Researcher: Which surface of the target does this antibody Fv cover?

Modeller: A mostly helical face of Family with sequence similarity 98 member A: an acidic stretch at the N-terminus, a later helix bearing lysines and hydrophobic side chains, and a nearby loop.

Researcher: Here is the target: MECDLMETDILESLEDLGYKGPLLEDGALSQAVSAGASSPEFTKLCAWLVSELRVLCKLEENVQATNSPSEAEEFQLEVSGLLGEMNCPYLSLTSGDVTKRLLIQKNCLLLLIKGNISKSST

And the starting Fv: VH: QITLKESGPTLVKPTQTLTLTCTFSGFSVSTSGVSVSWIRQPPGKALEWLASIYRKDNKYNNPSLKSRLTVTKDTSKNQVVLTMTNMDPVDTATYYCARPTGIFRSVVGLAVWGQGTLVTVSS VL: DIQMTQSPSSLSTSVGDRVTITCRASQGIIILVAWYQQKPGKAPKLLIYADAYLHSGVASRFSGSGSGTDFTFTISSLQPEDVATYFCQQSGSSSLTFGQGTKLEIK

Predicted starting complex, target first:
């Protein structure tokens, strides 16, 4: 009951794409997207999605997992570079203060949705 | 290709319980790999979401109808079942089951719909 | 619960015209919007999902955009086969809600 519709859809999509990590456990995705770029669990999921996309789509940009909240700004700069390469349709992910975008839960969910759609279409 | 078909009674009396079954066929091998939503549409009116069930048994019900709705799945029969109690003439509608795209899905966009079944509630 | 206010309720315009339909969510919370086409006697057909993604096999003249509470569906150049009723649908934390629909006709 605590996992919302959007998050449940994201989780089932991640499983279909081969994700087997800890964010599949109850409540883990919700906690990760609430903290966003400050969550090493969230950044690790993003790095997993990107590593698959880089091979499939021959992307130049990379995004690396973090080990602490202090790395959140650098992570967000890496994501901004990748989204510029990928023609992201979400304005909230491509404009404004790059260091604060992925501290907003909706933007984190949109990023995961963009990643899932991109990977599923390759 | 994945298809869905609604089945159940087309005429129900007030106060009775409606049971509708959505049966899957095609590419998908079981409902355990497919989420399903139930939607209804009164004649000439807007669509109304009733309930959704995901493959890990996460269930979501329309809060205005919550006490009346039960959604379950039977993966051995490739079916999802909606039960709606205490039917009233205002519940007369075409009932649909629908789901996201096949084995690759990312967001609640209902890409595949059944043909719908009209359920009339009258004495 | 989130209400989706769709406008206009009906629209009559000419082949080749640009068509714009809007949906507004009653609250500025996390949602995603899909857009459907429905012809009489038929189930809805998904056109746009996740605000802006075109569903497979859907013509490129259809597009979606929006953020926050305001969402827009556009047909860049209306074709005769686009006569239908169009619905938005939000998906959020615990519910799906459809707009009331826009009936699109050709003059």
């Amino acid at each position: 009951m605590e996992c919302d519709l959007m998050e449940t859809d994201i989780l089932e999509s991640l499983e279909d794409l081969g994700y087997k990590g800890p964010l599949l456990e109850d409540g883990a995705l919700s906690q990760a997207v609430s903290a966003g770029a400050s969550s090493p669990e969230f950044t690790k999921l993003c790095a997993w999605l990107v590593s698959e996309l880089r091979v499939l789509c021959k992307l130049e940009e990379n995004v690396q997992a973090t080990n602490s909240p202090s790395e959140a700004e650098e992570f967000q700069l890496e994501v901004s570079g990748l989204l510029g390469e990928m023609n992201c349709p979400y304005l909230s992910l491509t404009s404004g203060d790059v260091t604060k975008r992925l501290l907003i839960q909706k933007n984190c969910l949109l990023l995961l949705i963009k990643g899932n759609i991109s990977k599923s279409s390759t | 290709q994945i298809t869905l078909k609604e089945s159940g009674p087309t005429l129900v009396k007030p106060t009775q319980t409606l049971t509708l079954t959505c049966t899957f066929s095609g590419f998908s091998v079981s409902t355990s790999g497919v989420s399903v939503s139930w939607i209804r549409q009164p004649p000439g009116k807007a669509l109304e979401w009733l309930a959704s069930i995901y493959r890990k048994d996460n269930k979501y019900n329309n809060p205005s109808l919550k006490s009346r709705l039960t959604v379950t799945k039977d993966t051995s029969k490739n079916q999802v079942v909606l039960t709606m109690t205490n039917m009233d003439p205002v519940d007369t509608a075409t009932y649909y089951c629908a789901r996201p795209t096949g084995i690759f899905r990312s967001v609640v966009g209902l890409a595949v719909w059944g043909q719908g079944t009209l359920v009339t509630v009258s004495s | 619960d989130i209400q989706m206010t769709q406008s206009p309720s009906s629209l009559s315009t000419s082949v080749g015209d640009r068509v714009t339909i809007t949906c507004r969510a009653s609250q500025g919370i996390i949602i995603l919007v899909a857009w459907y086409q429905q012809k009489p006697g038929k189930a809805p057909k998904l056109l746009i999902y996740a605000d802006a993604y075109l569903h497979s096999g859907v013509a490129s003249r259809f597009s979606g955009s929006g953020s926050g509470t305001d969402f827009t569906f556009t047909i860049s150049s209306l074709q005769p086969e686009d006569v239908a009723t169009y619905f938005c649908q939000q998906s959020g934390s615990s519910s799906l809600t459809f707009g009331q629909g826009t009936k699109l006709e050709i003059k």

How are mutations judged?

Modeller: Every structure and outcome here comes from prediction, with nothing measured at the bench. H: and L: mark the heavy and light chains, each numbered sequentially, and target residues have no prefix. Each design is compared with the best so far, the working design.

Researcher: What happens with L:I30Q, L:D51A and L:S95A?

Modeller: Predicted affinity decreases sharply. L:I30 in CDR-L1 originally rests against M6, Q105, K106 and L109, while the other two only graze the target. A polar glutamine may suit that largely greasy patch poorly, but the mutant cannot be placed reliably, so the cause is uncertain. The starting Fv stays.

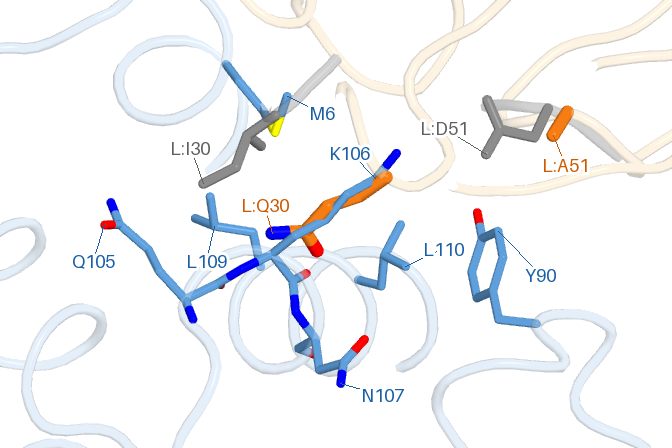
L:I30Q and L:D51A are laid onto the earlier pose near M6, Y90, K106 and L109, with old side chains gray, new ones orange and target residues blue. Only one of the repeated predictions is pictured each time, with dashes for its possible hydrogen bonds; the discussion ignores those that don't recur across predictions.

Researcher: And H:S35H with H:R105G?

Modeller: That ranks better and becomes the working design. In CDR-H3, H:R105 gives up salt bridges to E12 and D16, while the backbone of neighboring H:S106 gains a hydrogen bond to D9. The H:K56 backbone gains one to E12. Glycine may let the loop settle against the acidic helix, though H:H35, just brushing D9 from CDR-H1, could also contribute.

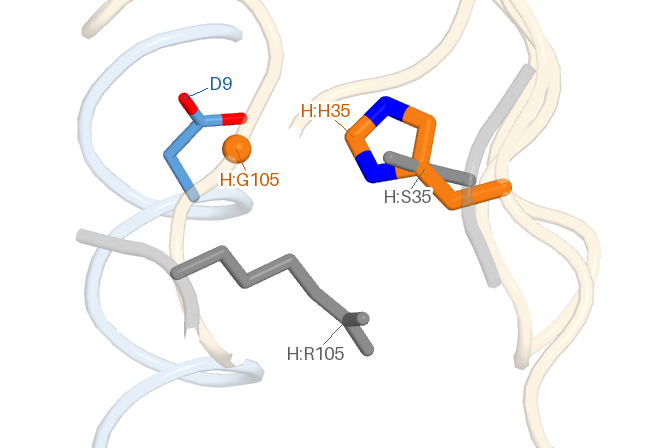
H:R105G and H:S35H appear near D9, with the old binder laid onto the new pose.

Researcher: What about H:Y54N, H:I103K and L:Y53E?

Modeller: A predicted gain, and all three carry forward. In CDR-L2, L:E53 hydrogen-bonds to Y90 where the tyrosine bonded to K114, and L:D51 gains a salt bridge to K106. Acidic residues plausibly suit this lysine-bearing side. Both heavy-chain positions lose extensive contacts, H:Y54 around D9 and H:I103 around S13, so the contacts explain the gain only partly.

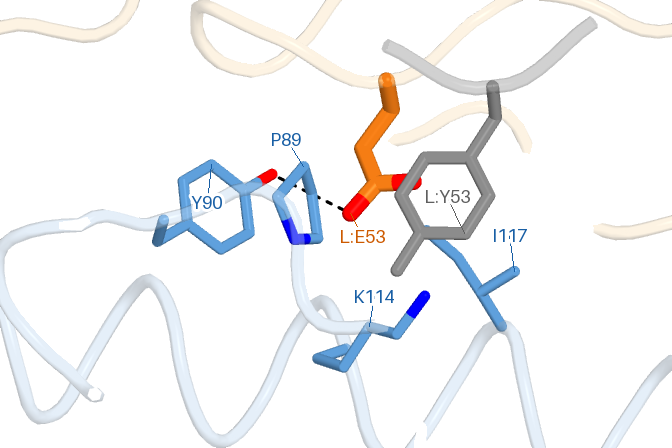
L:Y53E is shown with P89, Y90, K114 and I117.

Researcher: How do L:A52V and L:S91Y fare?

Modeller: The ranking is essentially unchanged, so neither is kept. Valine touches P89 and Y90 just as alanine does. In CDR-L3, tyrosine reaches L5 and M6 and hydrogen-bonds to D9, whereas serine only skims M6. The added contact brings no evident benefit here.

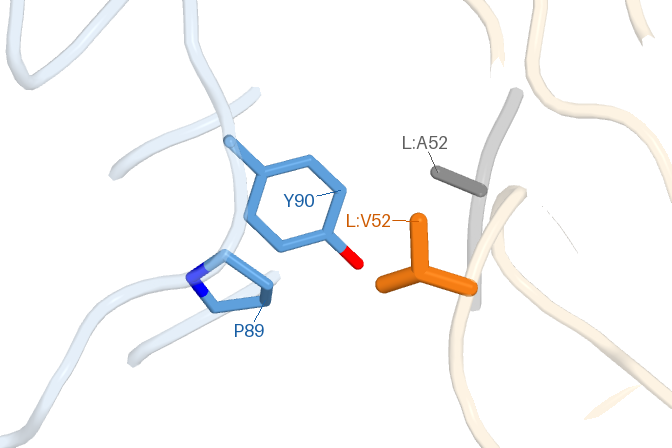
L:A52V is shown beside P89 and Y90.

Researcher: Suppose H:N58R joins L:A52V and L:S91Y.

Modeller: Then the design ranks worse. Since the pair alone is neutral, the CDR-H2 arginine looks responsible, although it meets C3 more fully than asparagine does. L:Y91 now touches only L5, so the cost may be indirect.

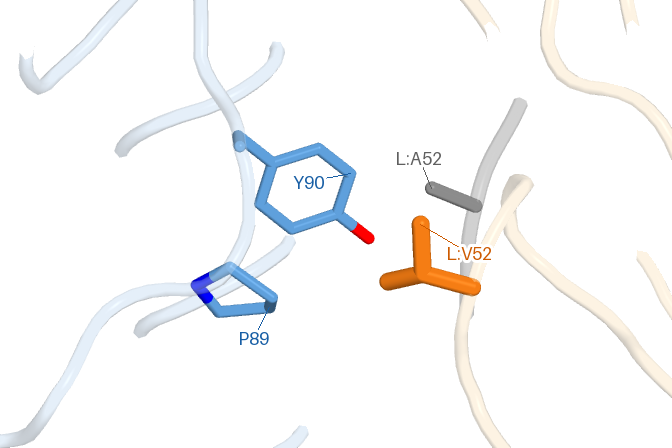
P89 and Y90 are drawn with L:A52V.

Researcher: What of L:L32I, L:A52V and L:E53Y?

Modeller: The calculation disfavors them. Restoring tyrosine adds contact with P89 but removes the hydrogen bond to Y90. L:I32 trades I113 for L110, and L:V52 keeps alanine's partners. The missing bond may matter, but it is not isolated.

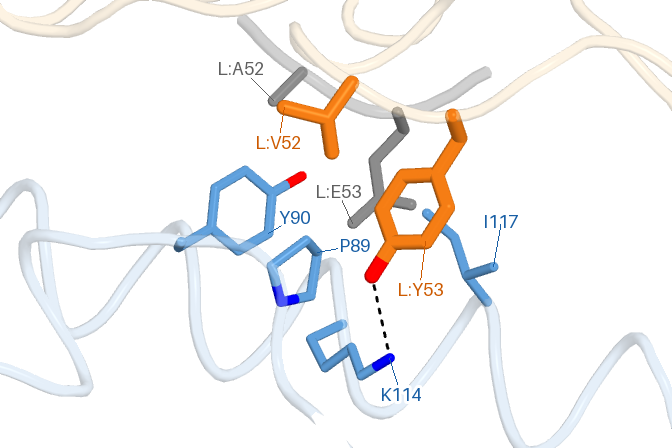
L:E53Y and L:A52V appear with P89, Y90, K114 and I117.

Researcher: And H:S52W with L:L32I and L:E53Y?

Modeller: A large predicted loss. Tryptophan reaches L5 and T8 from a CDR-H2 position that had no stable contact, and H:Y60 loses its hydrogen bond to the C3 backbone. The bulky ring may disturb the fit there. L:I32 adds L110, and L:Y53 bonds to K114 instead of Y90.

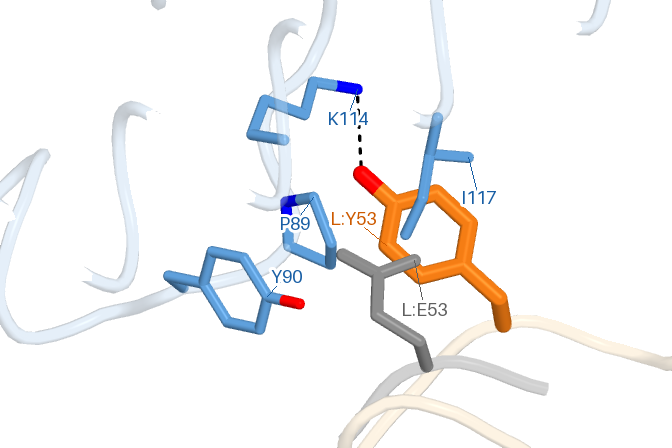
L:E53Y is drawn among P89, Y90, K114 and I117.

Researcher: How about L:D51E, L:E53V and L:S94H?

Modeller: They rank far worse. L:E51 preserves the K106 salt bridge, and L:H94 reaches E2. Valine, however, cannot hydrogen-bond to Y90 and retains only I117, while L:A52 loses P89. That suggests a looser hold on the target's loop.

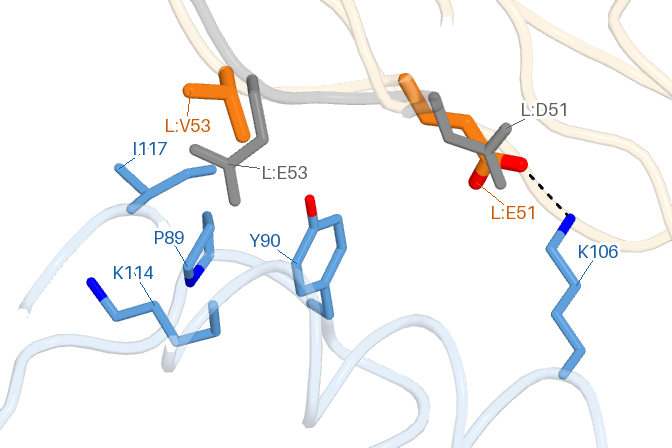
L:E53V and L:D51E are shown with P89, Y90, K106, K114 and I117.

Researcher: What do H:Y60R and H:V108L do?

Modeller: They are predicted to weaken binding. Arginine still lies against L5 but lacks the tyrosine's hydrogen bond to the C3 backbone, a plausible cost. The CDR-H3 leucine adds only a glancing touch on I113.

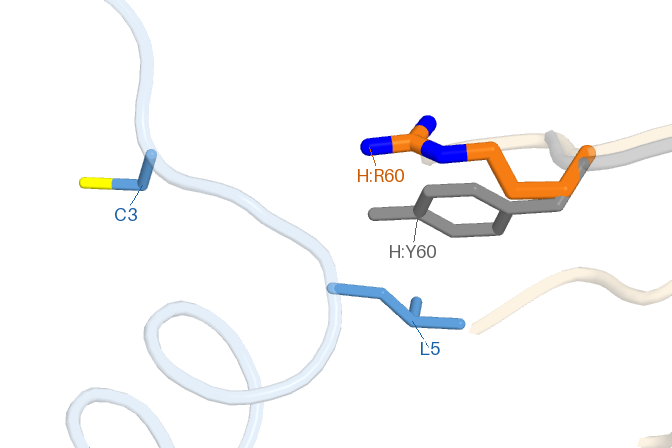
H:Y60R appears near C3 and L5, with the old binder laid onto the new pose.

Researcher: And H:K103I with L:S91Y?

Modeller: Predicted affinity decreases. L:Y91 again meets L5, M6 and D9, while H:I103 grazes D16 where lysine had no lasting partner. Lysine's charge might complement the acidic helix from a distance, but direct contacts don't explain the result.

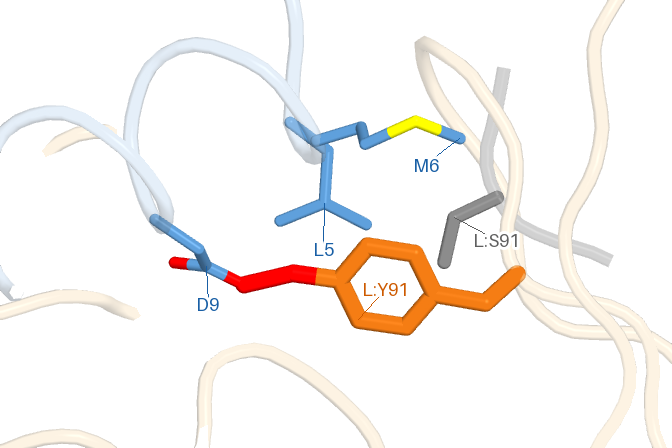
L:S91Y is shown with L5, M6 and D9.

Researcher: What about H:R55K, L:I31L and L:S93T?

Modeller: This design ranks worse. In CDR-H2, arginine bridges both E15 and D16, whereas lysine keeps only the D16 bridge and drops a hydrogen bond to the E12 backbone. Arginine's broad charged group probably spans this cluster better. Both light-chain positions retain their backbone bonds, though L:A52 loses P89.

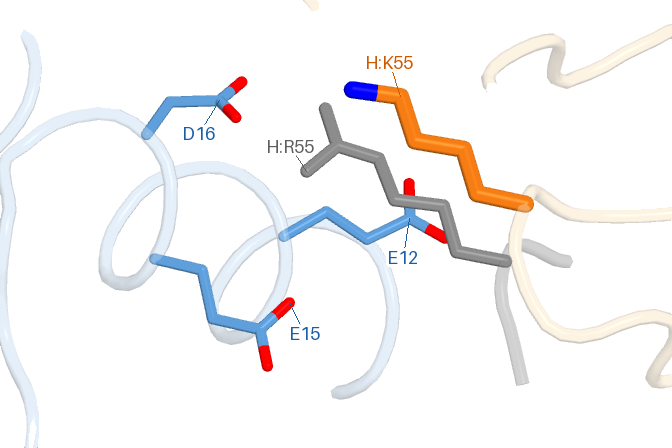
H:R55K is drawn with E12, E15 and D16.

Researcher: How do L:I29S, L:L32I and L:S91Y turn out?

Modeller: They are favored by the calculation and enter the working design. Replacing the barely engaged serine, L:Y91 covers L5 and M6 and hydrogen-bonds to D9, now also bonding to the L5 backbone. L:I32 keeps M6 but leaves I113, and neither L:I29 nor L:S29 holds the target steadily. The CDR-L1 changes may help seat the tyrosine, but credit belongs to the combination.

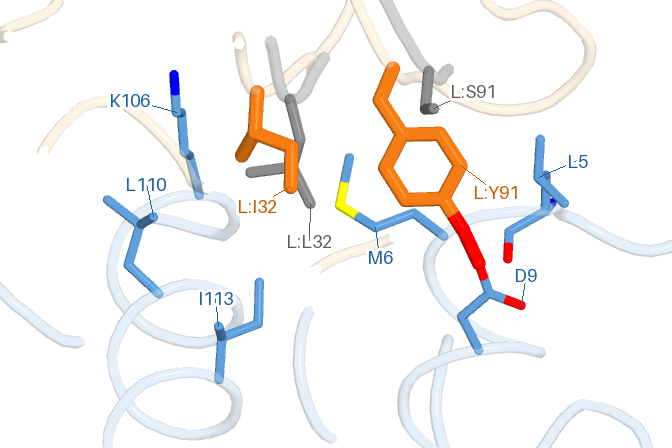
L:L32I and L:S91Y appear with L5, M6, D9, K106, L110 and I113.

Researcher: From there, what about H:F104L and L:E53F?

Modeller: A predicted loss. In the working design, L:E53 now has a salt bridge to K114 besides its Y90 hydrogen bond, and phenylalanine replaces both with nonpolar contact. H:L104 extends beyond S120 to S13, L17, N116 and I117, but H:S106 loses a hydrogen bond to D9. Broader packing apparently fails to repay the polar losses.

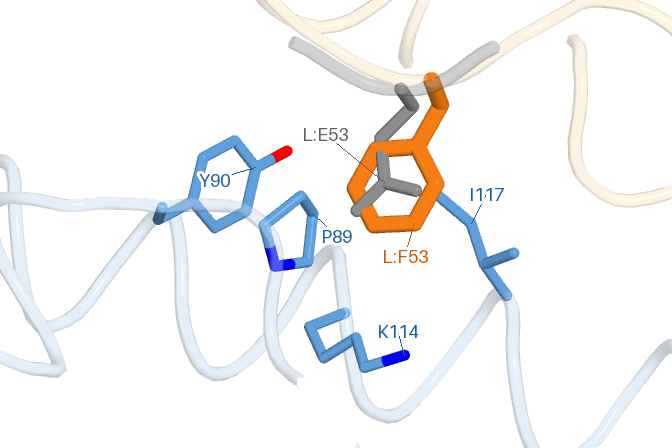
L:E53F is shown with P89, Y90, K114 and I117.

Researcher: And H:F104L and L:E53F together with L:S95T?

Modeller: Predicted affinity decreases steeply. The same polar bonds disappear, and H:N58 and H:Y60 also let go of C3. The extra drop points to L:S95T in this setting, perhaps indirectly, since serine and threonine both merely brush L5.

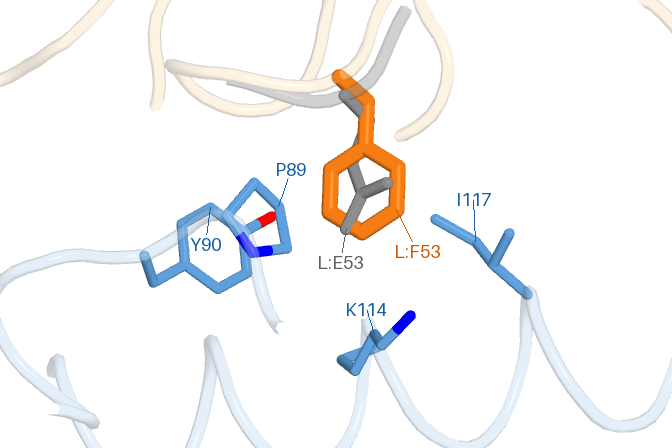
P89, Y90, K114 and I117 are drawn around L:E53F.

Researcher: What happens with H:N54D, H:N58R and L:E53F?

Modeller: The calculation disfavors that design. H:D54 gains a hydrogen bond to T8 but puts negative charge beside E12. H:R58 forms a salt bridge with D26, while H:K56 loses its bridge to E15, and L:F53 forfeits Y90 and K114. Repulsion and lost bonds may outweigh the additions.

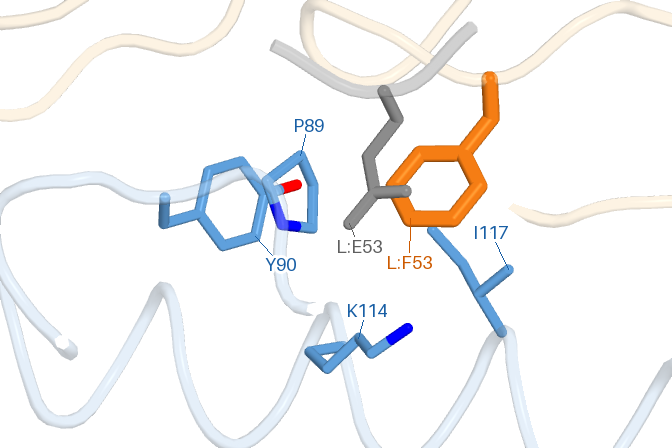
L:E53F appears near P89, Y90, K114 and I117.

Researcher: Which design is best overall?

Modeller: The one carrying H:S35H, H:Y54N, H:I103K, H:R105G, L:I29S, L:L32I, L:Y53E and L:S91Y. It ranks far better than the start, with moderate confidence in its predicted interface.

Its sequence is: VH: QITLKESGPTLVKPTQTLTLTCTFSGFSVSTSGVHVSWIRQPPGKALEWLASINRKDNKYNNPSLKSRLTVTKDTSKNQVVLTMTNMDPVDTATYYCARPTGKFGSVVGLAVWGQGTLVTVSS VL: DIQMTQSPSSLSTSVGDRVTITCRASQGSIIIVAWYQQKPGKAPKLLIYADAELHSGVASRFSGSGSGTDFTFTISSLQPEDVATYFCQQYGSSSLTFGQGTKLEIK

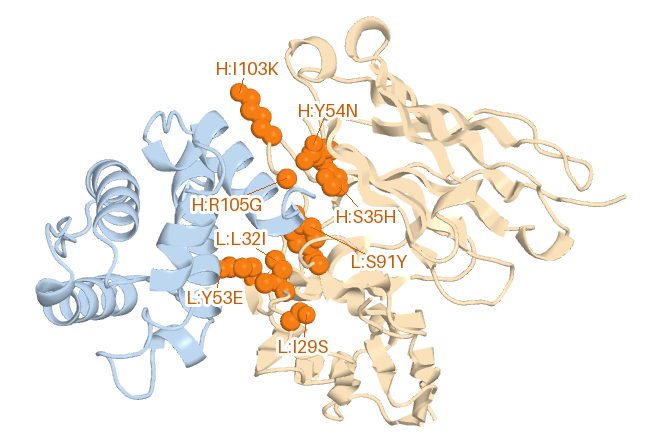
The whole final complex shows the target in pale blue and the binder in pale orange, with side chains that differ from the start as orange spheres.

Researcher: So what does this target want from a binder?

Modeller: Along the acidic helix, the predictions favor positive side chains, H:R55 at D16 and H:K56 at E15, plus hydrogen bonds to D9 from H:S106 and L:Y91. That tyrosine comes out ahead only alongside the CDR-L1 mutations. Around L5 and M6, they favor hydrophobic cover from H:Y60, H:V107, L:I32 and L:L96, with backbone bonds from CDR-L3 and the H:Y60 bond to C3. On the other side, they favor nonpolar L:I30 and acidic L:D51 at K106, and L:E53 pairing with Y90 and K114.

They disfavor every design that replaces L:E53, although it never changes alone. Other things to avoid, mostly inferred from combined mutations, are bulk at H:S52, arginine at H:N58 or H:Y60, lysine at H:R55, threonine at L:S95 and an acid beside E12. Overall, the predictions favor well-placed polar bonds over simply touching more surface.